Biochemist: The target is the prevent-host-death protein from Bacteroidota.

Target sequence: MYIMAIIETTSRQFRERQKDFFELADKGEKVVIRRGRKQTYVLTPISEDDLYFTPEMIQRIKDAQQEIKEGKYISFNSVDEMNKYFESL

Starting minibinder: MLEEAIKEISKVAKKYGDPVIFNLIYENGEKTLYFKIDPKILVRINSPDVLKELSKEKLLEILKKYFGDNYVLIVN

A model of the two together, with the target as the first chain:
């Protein structure tokens, strides 16, 4: 049983105790905020990367960064060398 | 020099639909620019004289000029 699965609050209580609810969400608790009769929101921490990129793009960025660390790149010391390489493709 | 290189990269990138991923990396007072044209080509540009003059803001201006919104720039 999830003893920490869902923590429900009202918009008023959230406003009055924001720090408490952010801390609960940071710990992995599911914090639900009700606004009026029909509007319900989940407070979910996300990383800045998750905000701006799809999961596929995040993986592509991580792959590129890992390849840089591993030295898996073609290195050019001049634009002319680079242009010749791309022209041969 | 750098702007010319980025222009040429954009011509090659038009063969691929995905955004080009640029990494501008600062290490030991030096800048290195990498770009990846998905999925197979990762290129390093190591031209300190050209990169020394380059600001992040100028690089963004150049990237927007030739790629529009179809790029990602990571600065480390």

Every structure and binding outcome discussed here is a computational prediction, not a measurement.

The first trial is I21F. What does this edit to the binder do?

Structural biologist: Ile21, on the binder's first strand, rests against target Met57, Arg60 and Ile61. The edit is expected to help, and it enters the parent sequence, the best design so far. Phe21 meets target Ile61 and Ala64, while binder Asn46 and Ser47 gain contacts with target Asn77 and Ser78. The ring may seat the binder differently against the target helix.

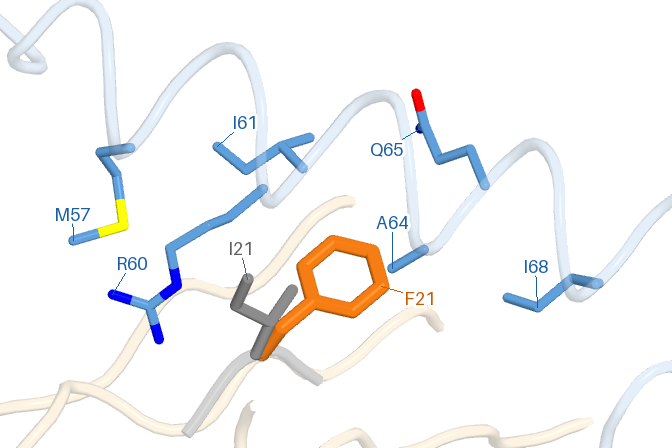
I21F near target Met57, Arg60, Ile61 and Ala64, with the old side chain gray, the new one orange and target residues blue. In every panel, a dashed line is a polar contact in that particular model; only those that persist from model to model count as bonds in the text.

Biochemist: What about R44T?

Structural biologist: Arg44, on the binder's third strand, pairs its backbone with target Ile74 and Phe76, touches Tyr73 and hydrogen-bonds to Ser75. Threonine is expected to hurt. The backbone pairing survives, but the Ser75 bond goes, perhaps because the shorter side chain cannot reach.

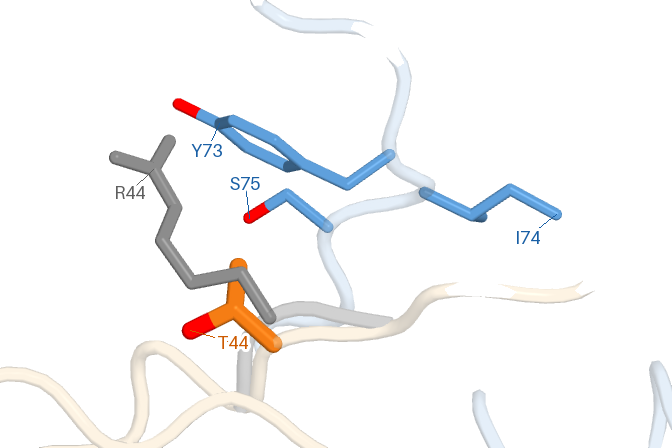
R44T beside target Tyr73, Ile74 and Ser75.

Biochemist: And V12I+L42W?

Structural biologist: Val12, in the binder's first helix, touches target Phe86. Leu42, on its third strand, contacts target Glu67, Ile68 and Tyr73 and pairs with Ile74. Together the edits are expected to hurt badly. No reliable binding arrangement emerges. Tryptophan may be too bulky there, but neither edit is isolated.

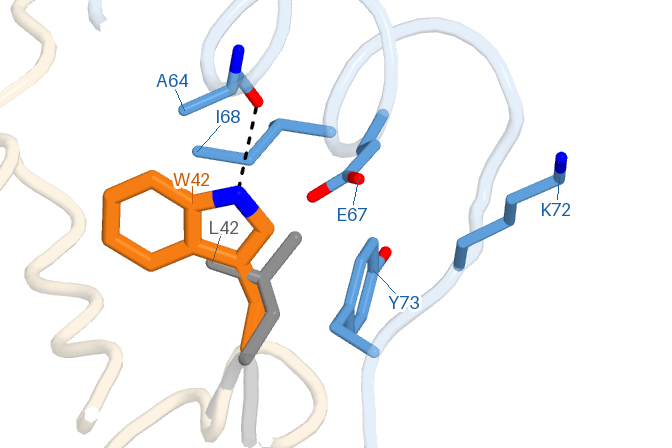
L42W among target Glu67, Ile68 and Tyr73.

Biochemist: How does V43I fare?

Structural biologist: Binder Val43, also on the third strand, lies against target Phe76. This edit is expected to hurt. Isoleucine additionally reaches target Tyr85 and Phe86, but contacts with Ala64 and Ser78 vanish elsewhere, so the extra bulk may nudge the sheet out of place.

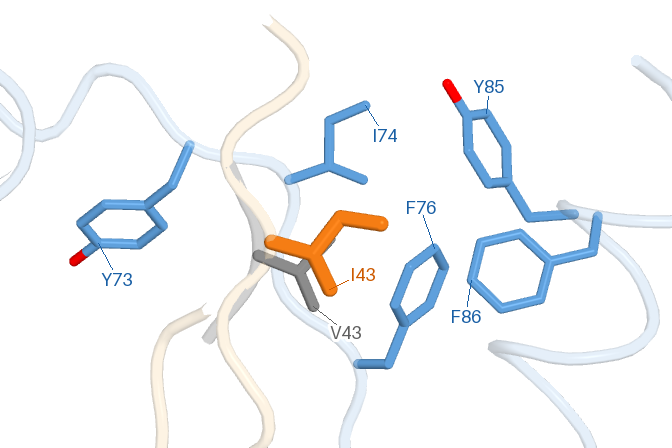
V43I near target Phe76, Tyr85 and Phe86.

Biochemist: What happens with V12M+T32I?

Structural biologist: Binder Val12 meets target Phe86, while Thr32, on the binder's second strand, has no consistent target partner. The pair is expected to hurt considerably. Met12 still touches Phe86 and Ile32 gains nothing, while target Asn77, Ser78 and Asn83 lose contacts. That does not explain so large a setback or identify the edit responsible.

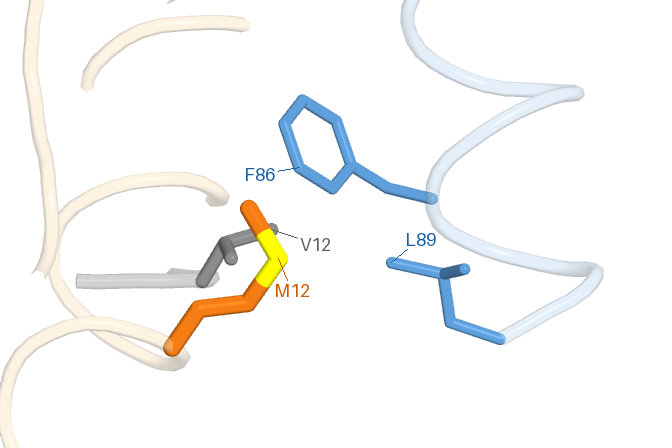
V12M beside target Phe86 and Leu89.

Biochemist: E8R reverses a charge. What follows?

Structural biologist: Glu8, in the binder's first helix, leans on target Asn83. The reversal is expected to hurt. Arginine keeps that contact and adds a salt bridge to target Glu87, but the binder loses its Asn77 hydrogen bond and Ser78 contact. A surface salt bridge competes with water and may not repay those losses.

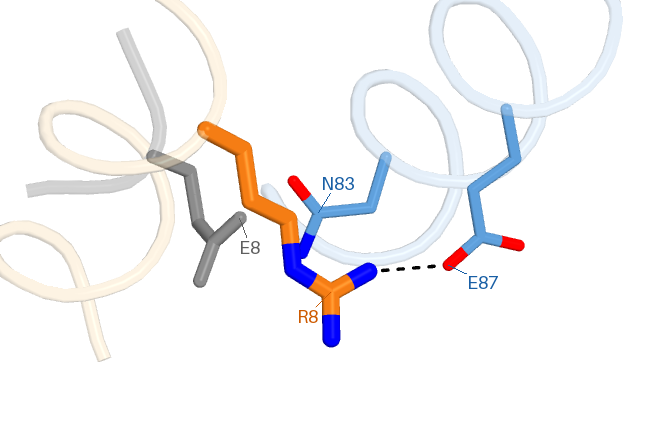
E8R with target Asn83 and Glu87.

Biochemist: And V12I+N46H?

Structural biologist: Binder Val12 contacts target Phe86, and binder Asn46, in a loop, pairs with target Phe76 and hydrogen-bonds to Asn77. This combination is expected to hurt. Ile12 retains Phe86, and His46 keeps the pairing but loses the Asn77 bond, a possible cause. Since Ile12 permits a defined complex here, suspicion for the earlier collapse leans toward L42W.

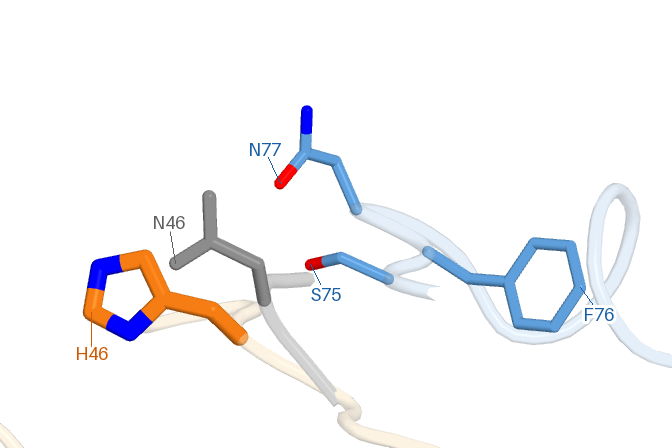
N46H alongside target Ser75, Phe76 and Asn77.

Biochemist: What does S47A do?

Structural biologist: Ser47, in the same binder loop, touches target Ser78. Removing its hydroxyl is expected to hurt. Alanine makes no lasting contact and the other contacts are unchanged, suggesting that this small polar interaction matters.

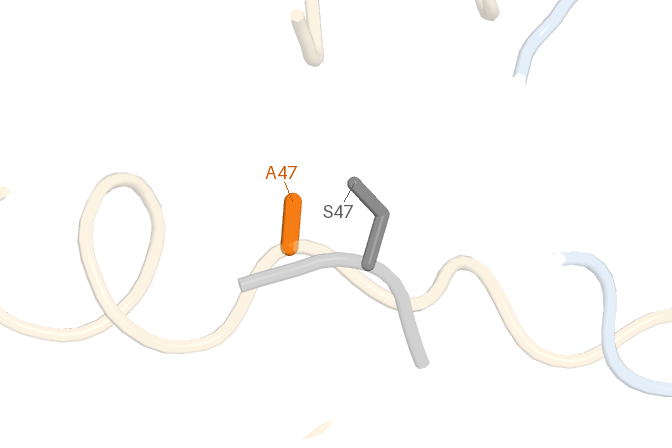
S47A, with the old binder superimposed on the new pose.

Biochemist: How about N23F?

Structural biologist: Asn23, on the binder's first strand, touches only target Ile68. Phenylalanine is expected to help, and N23F joins I21F in the parent sequence. The ring spreads across target Ile61, Ala64, Gln65 and Ile68, probably burying a largely hydrophobic helix face that the small, polar asparagine covers poorly.

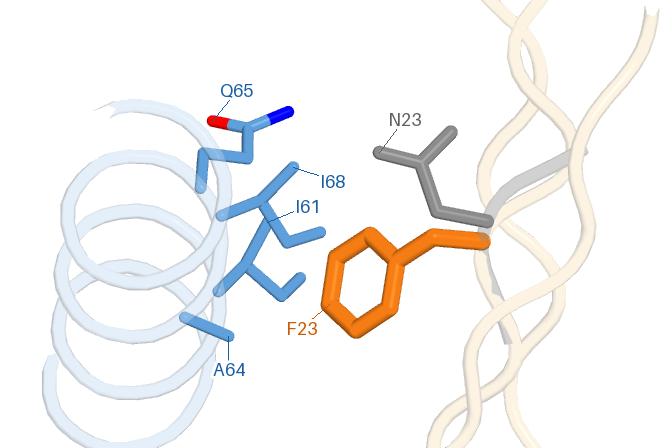
N23F against target Ile61, Ala64, Gln65 and Ile68.

Biochemist: What comes of E4K?

Structural biologist: Glu4, in the binder's first helix, sits near the similarly negative target Asp80. The edit is expected to make little difference and is not kept. Lysine forms a salt bridge with Asp80 and touches target Val79, but water may screen these charges enough that neither repulsion nor attraction counts for much.

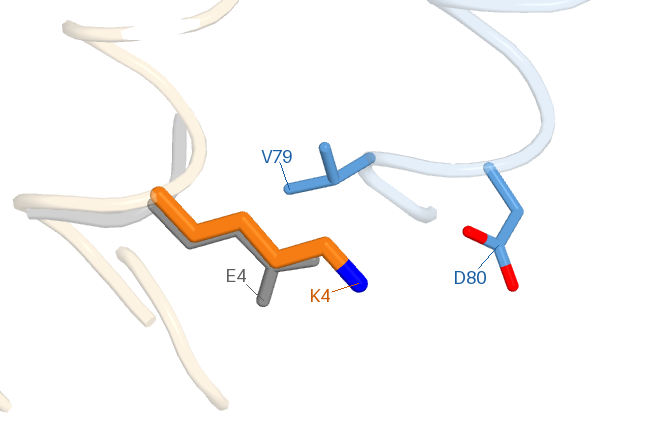
E4K near target Val79 and Asp80.

Biochemist: And F35Y?

Structural biologist: Phe35, on the binder's second strand, nestles against target Met82 and Phe86. Adding a hydroxyl is expected to hurt. Tyrosine keeps Phe86 but loses Met82, plausibly because a polar group is costly to bury in this oily cluster.

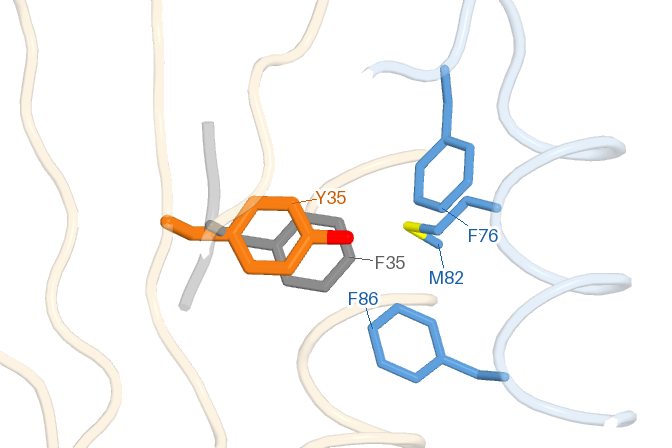
F35Y among target Phe76, Met82 and Phe86.

Biochemist: What about K36H, next door?

Structural biologist: Binder Lys36 forms a salt bridge with target Glu67. The swap is expected to hurt. Histidine hydrogen-bonds to target Arg60 and touches Ala64, but gives up the bridge. Being shorter and mostly uncharged, it seems unable to replace what lysine supplies.

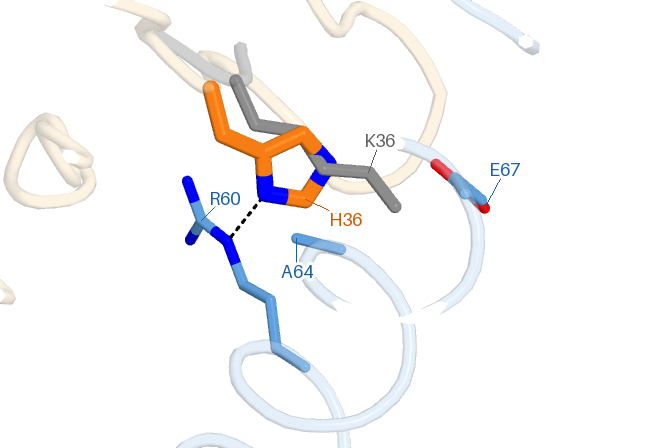
K36H with target Arg60, Ala64 and Glu67.

Biochemist: How does F21I+I45L turn out?

Structural biologist: In the current parent sequence, Phe21 contacts target Met57, Arg60 and Ile61, while Ile45, on the binder's third strand, only grazes target Phe76. These edits are expected to help, and both are carried forward, undoing I21F. Ile21 covers the same residues, Leu45 reaches target Met82, and the binder's amino-terminal region gains contacts with target Val79 and Phe86. Leucine's shape may fit better, and Phe23 may make a ring at 21 unnecessary, but the trial cannot apportion the credit.

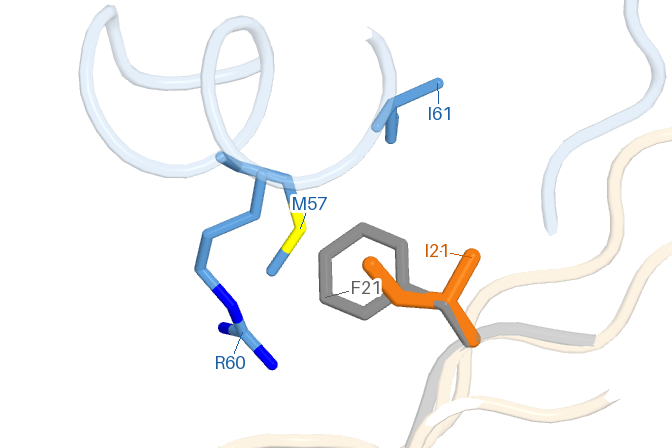
F21I near target Met57, Arg60 and Ile61, with the old binder superimposed on the new pose.

Biochemist: What does D18E change?

Structural biologist: Asp18, in a binder loop, lies against target Arg60. The edit is expected to be roughly neutral, so the parent sequence stands. The longer glutamate forms a salt bridge with Arg60, a gain perhaps offset by the cost of restraining a more flexible side chain.

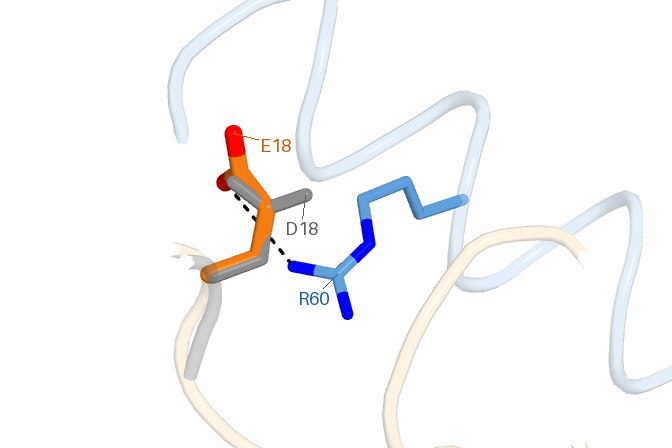
D18E beside target Arg60.

Biochemist: And S47Y?

Structural biologist: Binder Ser47 still meets target Ser78. Tyrosine is expected to hurt a great deal. It touches target Asn77 and Ser78, but binder Met1 and Ala5 leave target Val79, and binder Glu8 leaves target Phe86. The large ring may disturb how the first helix sits.

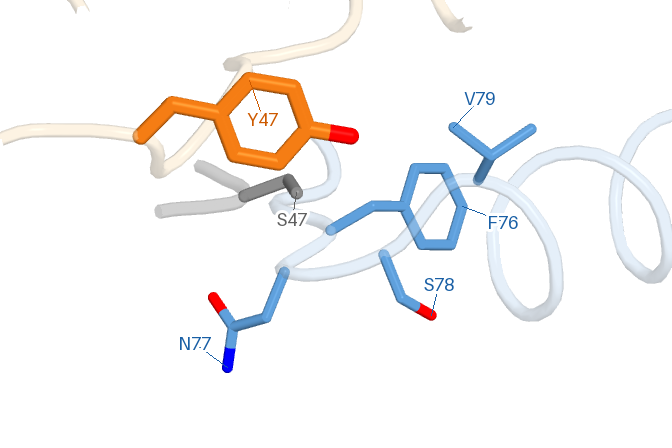
S47Y near target Asn77, Ser78 and Val79.

Biochemist: What happens with D18E+Y71F?

Structural biologist: Binder Asp18 touches target Arg60. Tyr71, in another binder loop, rests on target Ala5 and shares a backbone hydrogen bond with it. The pair is expected to hurt. Glu18 again bridges to Arg60, but Phe71 loses its hold and the binder shifts. Because D18E alone is about neutral, Y71F is the likelier cause; the hydroxyl may help position that loop.

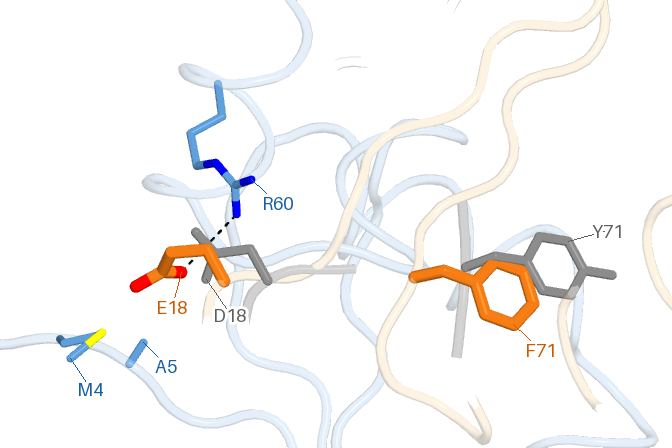
D18E+Y71F with target Met4, Ala5 and Arg60.

Biochemist: How about S47L?

Structural biologist: This again replaces the binder serine that touches target Ser78, and it is expected to hurt. Leucine preserves that contact, yet binder Glu8 and Ile41 part from target Phe86 and Leu89, respectively. Taken with alanine and tyrosine, this suggests that the position suits something both small and polar.

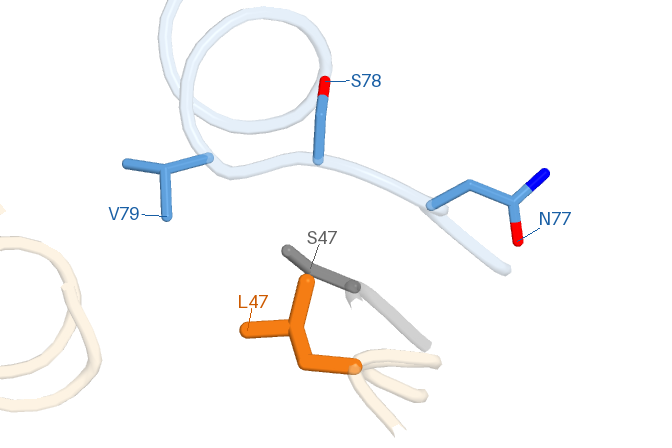
S47L beside target Asn77, Ser78 and Val79.

Biochemist: Which design is best overall?

Structural biologist: The one from the F21I+I45L trial, which differs from the start by N23F+I45L. It is predicted to be a far better binder than the starting design, with a confidently modelled interface.

Final sequence: MLEEAIKEISKVAKKYGDPVIFFLIYENGEKTLYFKIDPKILVRLNSPDVLKELSKEKLLEILKKYFGDNYVLIVN

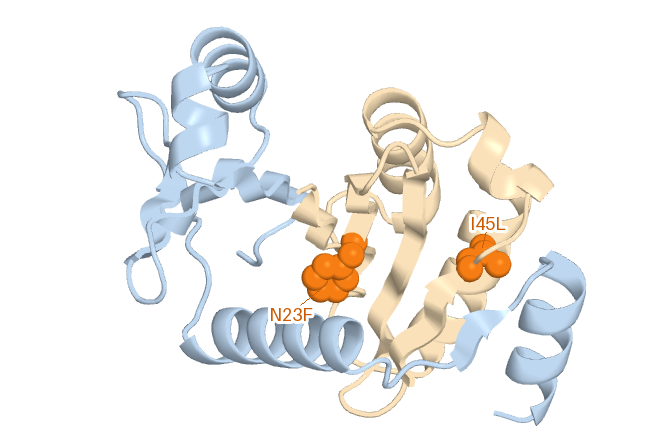
The final complex, with the target pale blue, the binder pale orange and the side chains that differ from the start as orange spheres.

Biochemist: So what does this target want from a binder?

Structural biologist: The predictions favor a paired strand flanked by well-fitted hydrophobic surfaces. Binder Leu42, Arg44 and Asn46 make backbone hydrogen bonds with target Ile74 and Phe76. On one side, the target helix from Met57 to Ile68 is best covered by an aromatic ring at binder position 23, with isoleucine sufficient at 21. On the other, target Phe76, Met82 and Phe86 take nonpolar partners, supplied by binder Ile9, Val12, Phe35, Val43 and Leu45.

Around that core, the predictions favor particular polar residues on the binder: Lys36 for target Glu67, Arg44 for target Ser75, a small Ser47 for target Ser78, and probably Asn46 and Tyr71. They disfavor a hydroxyl at 35, extra bulk at 43 or 47, and possibly larger residues at 12 and 42, which change only in paired edits. New salt bridges from positions 4, 8 and 18 bring no predicted gain, so an added contact should always be weighed against what the rest of the interface loses.